Designing a minibinder for MJ1642

How can a small protein cover a surface where oily and aromatic side chains lie among charged ones? Burying nonpolar groups is generally favorable, but a polar group stripped of water needs a new partner. That is the problem posed by a largely helical site on MJ1642, an uncharacterized protein from Methanocaldococcus jannaschii.

Target sequence: MEELGRNVDVSIFRILRFMNLRKYIGIDNEMLMYYFGKELSKNLNFKNFKELSNFYKEYKLGRIEMVSENPIKIRIYDCISCSGLPDVGKPLCHFEAGFLAGYIENVFNKKCYIIETHCWGLGNKFCQFEVRLVDNKKSENCFASSGDCNGYFGKNRTKKL

Starting binder, 63 residues: MSEEQKKKVDAFLNVMFLYEDMMRGGISEEEFMRRAREELSKFMPEEKVNRILDKLREFIRNQ

Predicted starting complex, target first:
């Protein structure tokens, strides 16, 4: 186990810097993180869960598992983004949510909703996401079929007071 | 992981670091948009690049 000390691939180091910087200094936008994660995974174009899992393993992003296929539930252990962070009463893994959503939409050729149901930020010891596929007919409930809908992030951006 | 995939990851990260630099006042929005277009155009058709940049502009204005 020497990944962090010596021969880290430059891309992995940059991913770690990105993840730590945005969380630590708080300059990120949750919807922006989701959107970028989604566009990235769509462009990496994993053909199946094994390729996605291999990517996570190769880059030490965590250990990812498909824990249910209907409904779709995906779990990440030792997530590089949130493991060890305190319970702050809300999910934190917006980039990962987008990344997984882009993967799912590519593989199923359908739009989806995704929520993070378990997170270190919620007091859990792993991250878990539930994904629902959406018919190509649009829902009028303000959900974006492409992930630019306010459905995932519209409520998260609403400030109180 | 292929070198092509690594370049895509790097380009996306470059865009995010440029966004951060812009938000800290290090570069203008115009410079950010120009450089972000350069990065994304390496592997995306113009239509998709424009869609992403339009979305980024929306995020900037809603900050």
């Amino acid at each position: 186990m020497e990944e962090l000390g010596r021969n880290v691939d430059v891309s992995i180091f940059r991913i770690l810097r990105f993840m730590n910087l945005r969380k630590y200094i708080g300059i990120d936008n949750e919807m922006l993180m989701y959107y970028f994660g989604k566009e990235l995974s769509k462009n990496l174009n994993f053909k199946n869960f094994k390729e996605l899992s291999n990517f996570y393993k190769e880059y030490k992003l965590g250990r990812i598992e498909m824990v249910s296929e209907n409904p779709i539930k995906i779990r990440i252990y030792d997530c590089i983004s949130c493991s060890g962070l305190p319970d702050v009463g809300k999910p934190l893994c917006h980039f990962e949510a987008g990344f997984l959503a882009g993967y799912i939409e590519n593989v199923f050729n359908k739009k989806c909703y995704i929520i993070e149901t378990h997170c270190w930020g919620l007091g859990n010891k792993f991250c878990q996401f539930e994904v629902r596929l959406v018919d190509n007919k649009k829902s009028e409930n303000c959900f974006a079929s492409s992930g630019d809908c306010n459905g995932y992030f519209g409520k998260n951006r609403t400030k109180k007071l | 992981m292929s070198e092509e995939q690594k370049k895509k990851v790097d380009a996306f990260l470059n865009v995010m670091f440029l966004y951060e630099d812009m938000m800290r006042g290090g570069i203008s929005e115009e410079e950010f948009m120009r450089r972000a277009r350069e990065e994304l155009s390496k592997f995306m058709p113009e239509e998709k690049v424009n869609r992403i940049l339009d979305k980024l502009r929306e995020f900037i204005r809603n900050q």

Nothing here is measured experimentally: all structures and effects on binding are computed predictions. Every mutation is in the binder, and each candidate is built from, and compared with, the best design so far.

1. What does M1->F + Q5->T + K55->H do? Result: The combination is predicted to be severely damaging. Originally, binder M1 rests against target F55 and Y59, binder Q5 meets target L44, and binder K55 lies against target Y35. The mutant cannot be placed reliably on the target, and no single mutation can be blamed. The starting design stays.

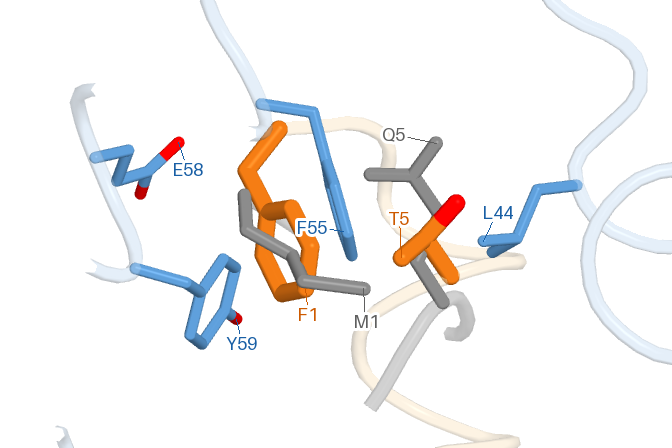
M1->F and Q5->T are shown with target L44, F55, E58 and Y59, with old side chains gray, new ones orange and target residues blue. Throughout, dashed lines are the polar contacts of just the one model drawn; a bond that most other predictions lack is treated as absent in the text.

2. How does D10->L, in the binder's first helix, fare? Result: It is predicted to be damaging and is dropped. Aspartate hydrogen-bonds to target S11 and forms a salt bridge with target R14. Leucine can do neither, which may help explain why the binder's position becomes uncertain.

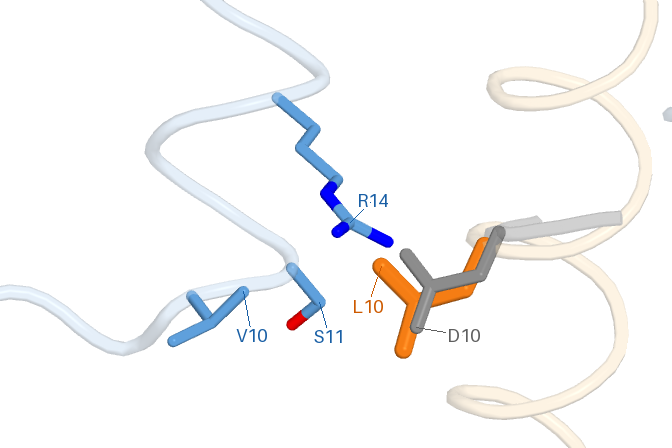
D10->L is shown with target V10, S11 and R14.

3. What follows from K6->Q + V9->M + F12->M? Result: The prediction is severely damaging, so none is kept. Binder K6 starts out paired with the opposite charge of target D9, binder V9 touches target L44 and F55, and binder F12 lies among target F36, E39, L40 and N43. No dependable complex emerges afterward. Losing a charge and introducing flexible methionines could both contribute.

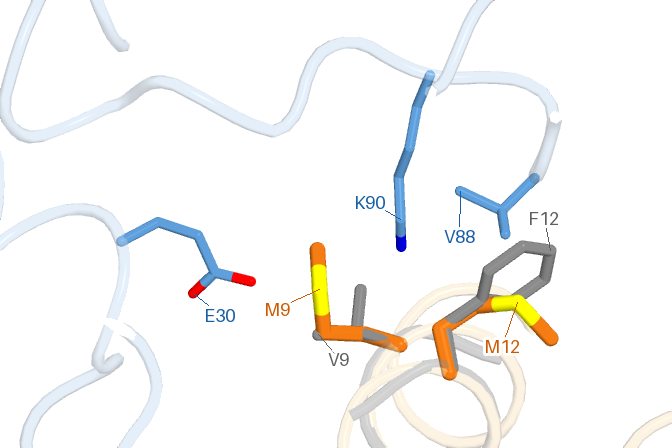
V9->M and F12->M appear with target E30, V88 and K90, the old binder overlaid on the new pose.

4. What happens with E20->P? Result: This candidate is predicted to be highly damaging and is set aside. Glutamate touches target L21, whereas the proline version has no trustworthy placement. Proline lacks the backbone hydrogen used in helical hydrogen bonding, so it plausibly distorts the first helix.

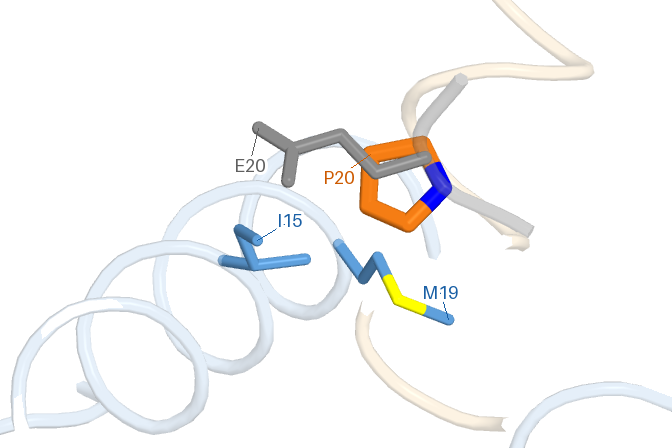
E20->P appears with target I15 and M19, the old binder overlaid on the new pose.

5. How does V9->Y compare? Result: It is predicted to be probably damaging, and valine stays. Tyrosine keeps target F55, trades target L44 for L40 and Y59, and hydrogen-bonds to target D9. The binder shifts, however: its D10 loses target S11 and R14, and its K6 approaches the similarly charged target R6. Accommodating the hydroxyl-bearing ring may cost more than the new contacts return.

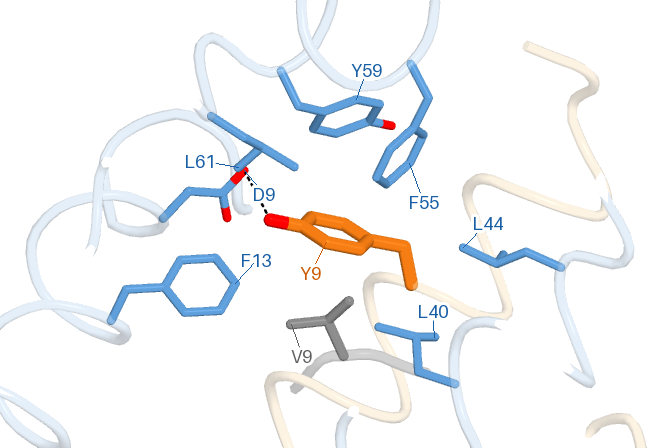
V9->Y is shown with target D9, L40, L44, F55 and Y59.

6. What is the effect of K55->Q, in the third helix? Result: A severely damaging effect is predicted, and lysine is retained. Its long, positively charged side chain lies against target Y35, and shorter, neutral glutamine may suit that ring less well. The mutant complex is too uncertain to confirm this.

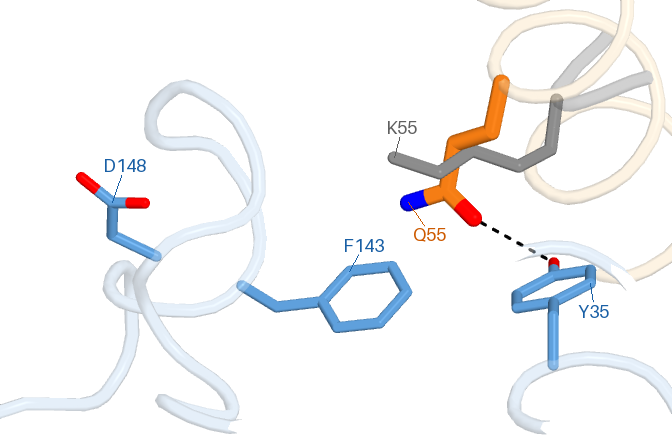
K55->Q is shown with target Y35, F143 and D148.

7. What about F59->R? Result: Arginine is predicted to be highly damaging and is not adopted. Phenylalanine nestles against target M31, L32 and Y35. Putting a charge on this largely nonpolar patch is probably costly, and no reliable binding arrangement is found.

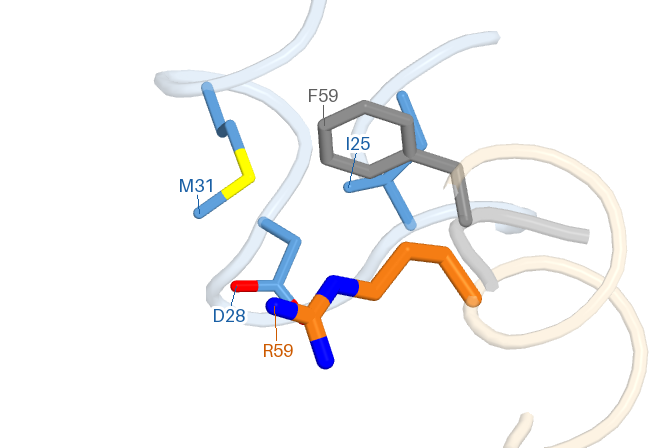
F59->R appears with target I25, D28 and M31, the old binder overlaid on the new pose.

8. What does F17->L change? Result: It is predicted to be tolerated, with essentially no difference, so the starting design stays. Phenylalanine contacts target R14, R17 and F18, while leucine meets target I15. As the binder shifts, its V9 and L13 gain target I12, and its D10 loses target S11 and R14. New nonpolar contacts may offset the polar losses, suggesting that those D10 bonds are not indispensable.

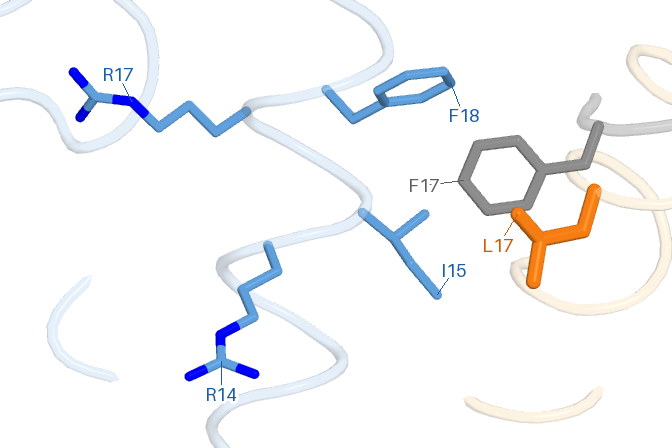
F17->L is shown with target R14, I15, R17 and F18.

9. How does the design respond to F12->W? Result: The mutation is predicted to be severely damaging and is discarded. Phenylalanine sits among target F36, E39, L40 and N43. With tryptophan the binder cannot be positioned with confidence, perhaps because the larger ring system does not fit there.

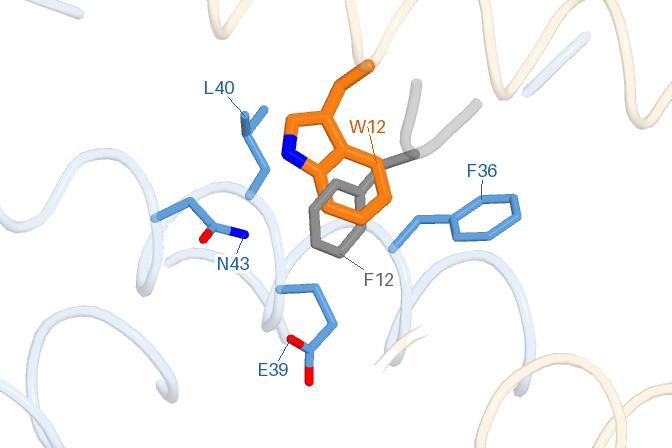
F12->W is shown with target F36, E39, L40 and N43.

10. What comes of D10->E + Y19->V + R24->W? Result: Together they are predicted to be damaging, and none is retained. Beforehand, binder D10 bonds to target S11 and R14, binder Y19 touches target L32, and binder R24 has no consistent partner. The new interface is uncertain, so the effects of a longer acid, a smaller side chain and an added ring cannot be separated.

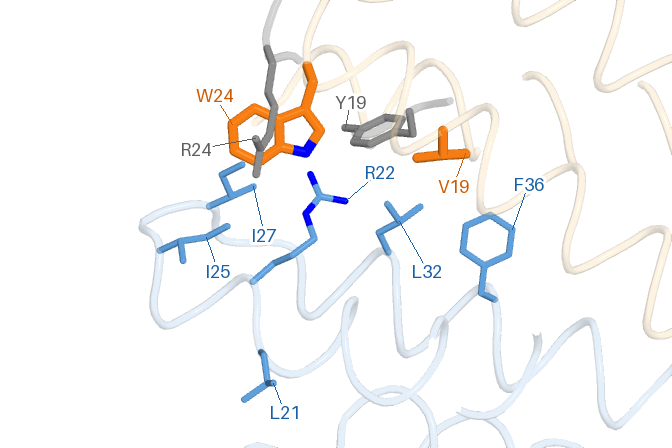
R24->W and Y19->V are shown with target L21, R22, I25, I27, L32 and F36.

11. Where does M16->Y lead? Result: The predicted effect is highly damaging, so methionine stays. It fits among target F18, L32, M33 and F36, while the tyrosine variant finds no dependable placement. A rigid ring with a polar tip may be ill suited to this oily hollow.

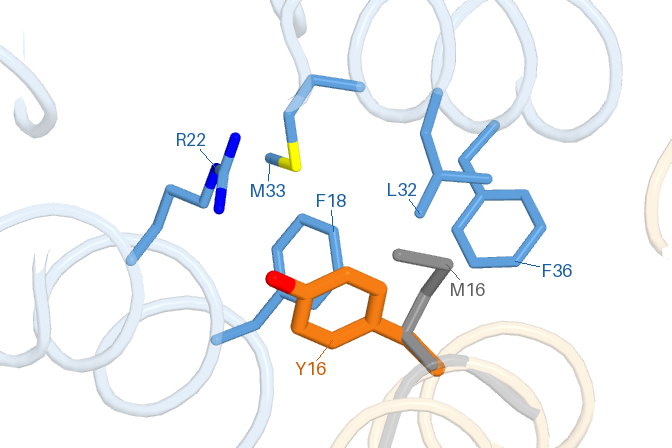
M16->Y is shown with target F18, R22, L32, M33 and F36.

12. What does Y19->W do? Result: It is predicted to be advantageous and gives the best design so far. Tryptophan touches target L32, as tyrosine does, and its broader face may cover that leucine better. Elsewhere, binder M16 gains target F95 and binder L56 gains target Y35, while binder E20 leaves target L21.

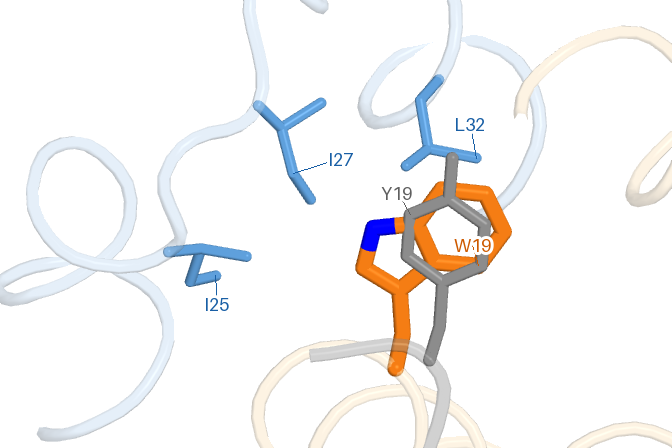
Y19->W is shown with target I25, I27 and L32.

13. How does M1->P + L18->D + I52->M fare? Result: The set is predicted to be strongly advantageous, and all three are carried forward with W19. Binder P1, in the terminal loop, keeps target E58 and Y59 but gives up target F55 and a backbone hydrogen bond to E58. Binder position 18 has no lasting target contact before or after. Binder M52 reaches target Y35, F36 and E39, where isoleucine meets only E39. That wider reach could help, but no mutation can be credited alone.

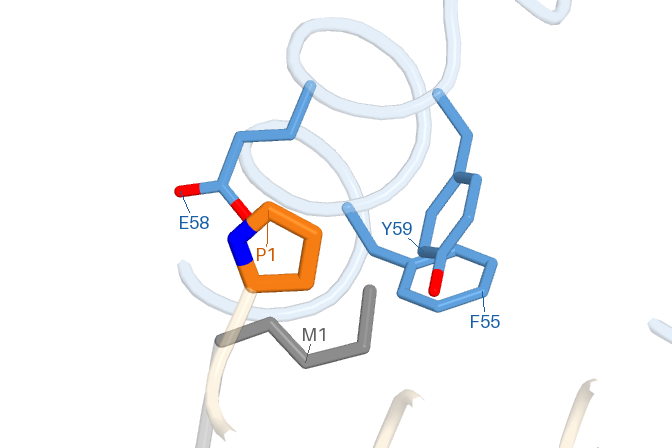
M1->P is shown with target F55, E58 and Y59.

14. What happens with V9->F? Result: An advantageous effect is predicted, and F9 joins the best design so far. Valine touches target L44, F55 and Y59; phenylalanine keeps the aromatic partners and exchanges L44 for I12 and L40. The binder shifts, bringing its P1 to target F55, its F12 to target N43 and its M16 to target I15. The ring plausibly fills a nonpolar pocket without tyrosine's need to satisfy a hydroxyl, although tyrosine's result comes from an earlier design.

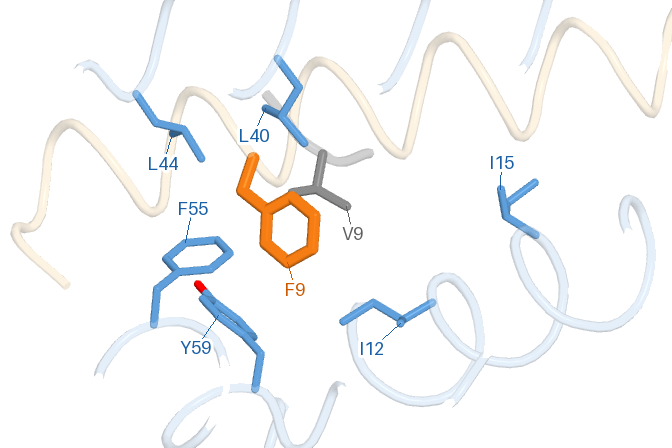
V9->F is shown with target I12, I15, L40, L44, F55 and Y59.

15. What is the effect of P1->V + K8->H + M16->W? Result: This candidate is predicted to be severely damaging and is dropped. Beforehand, binder P1 meets target F55, E58 and Y59, binder K8 hydrogen-bonds to the backbone of target N43, and binder M16 lies among target I15, M19, M33, F36 and F95. No reliable complex remains. Crowding by tryptophan would echo M16->Y, but the other mutations may contribute.

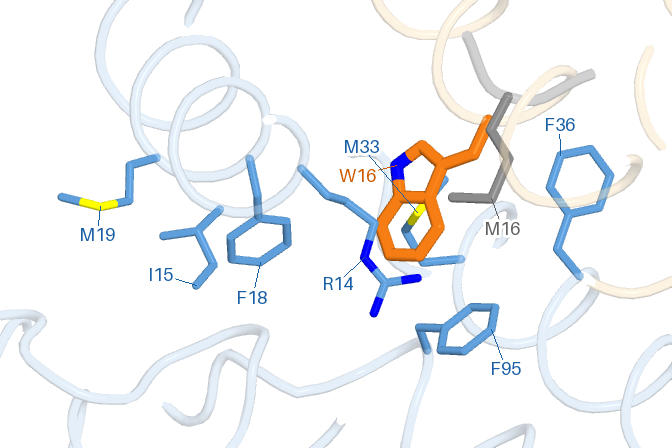
M16->W is shown with target I15, M19, M33, F36 and F95.

16. What about K8->T + E20->Y + F43->Y? Result: The combination is predicted to be damaging and is not kept. Binder T8 touches target L44 but lacks lysine's hydrogen bond to target N43, and binder Y43 loses phenylalanine's contact with that same asparagine. Binder E20 by now touches target M19 and forms a salt bridge with target R22; tyrosine instead leans on target F18 and R22. The losses may outweigh new polar links from binder K48 and K55 to target N43 and D148, respectively.

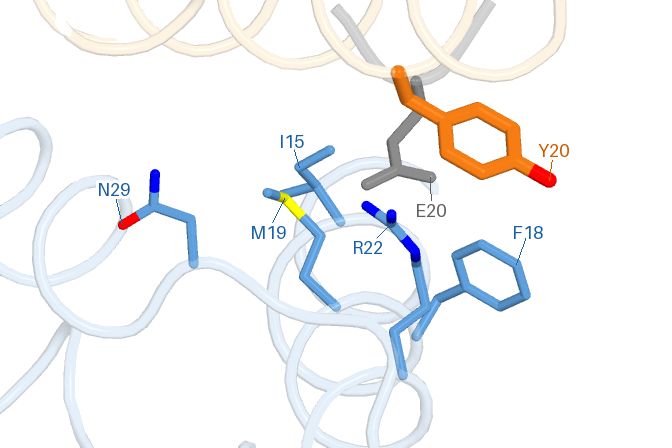
E20->Y is shown with target F18, M19 and R22.

17. How does E20->V compare? Result: Valine is predicted to be damaging, so glutamate stays. Valine finds target F18 and I25 but cannot pair with the charge of target R22. Binder M16 also loses target I15 and M33, and binder F9 trades target I12 for I15. New hydrogen bonds elsewhere apparently do not compensate.

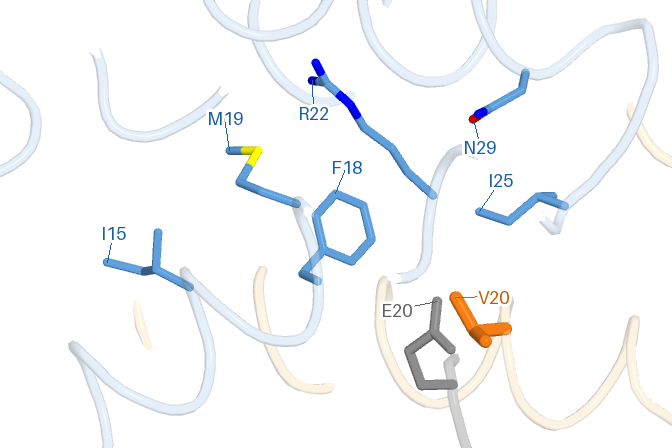
E20->V is shown with target F18, M19, R22 and I25.

18. What does F9->M do? Result: It is predicted to be highly damaging, and phenylalanine is retained. The ring spans target I12, L40, F55 and Y59, whereas methionine leaves the binder's placement unresolved. Since both are nonpolar, shape and rigidity probably matter here.

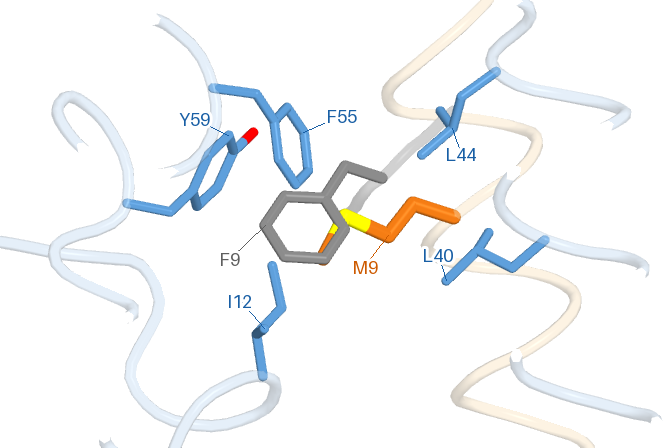
F9->M is shown with target I12, L40, L44, F55 and Y59.

Which design is best overall? Candidate 14, carrying M1->P + V9->F + L18->D + Y19->W + I52->M, is predicted to be far better than the start, with a confidently modelled interface.

Final sequence: PSEEQKKKFDAFLNVMFDWEDMMRGGISEEEFMRRAREELSKFMPEEKVNRMLDKLREFIRNQ

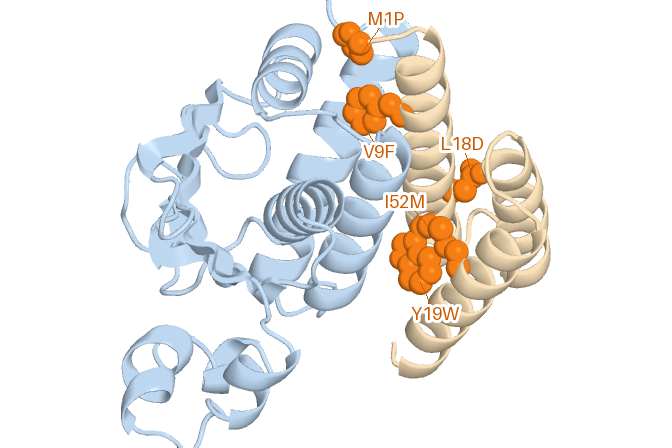
The whole final complex shows the target in pale blue, the binder in pale orange and the side chains that differ from the start as orange spheres.

What does this target want from a binder? The predictions favor a closely fitted nonpolar face built from the first and third helices. On the first, they favor phenylalanine at 9 against target I12, L40, F55 and Y59, phenylalanine at 12 beside target L40, flexible methionine at 16 near target M33, F36 and F95, and tryptophan at 19 on target L32. On the third, binder M52, K55, L56 and F59 gather around target Y35, although M52 is supported only together with P1 and D18. Among charged residues, they favor keeping lysine at 55 and glutamate at 20, opposite target R22. Binder position 17 accepts either phenylalanine or leucine.

The predictions argue against methionine and probably tyrosine at 9, leucine at 10, tryptophan at 12, bulky rings at 16, proline or valine at 20, glutamine at 55 and arginine at 59. They favor extra bulk only where the target appears to have room for it.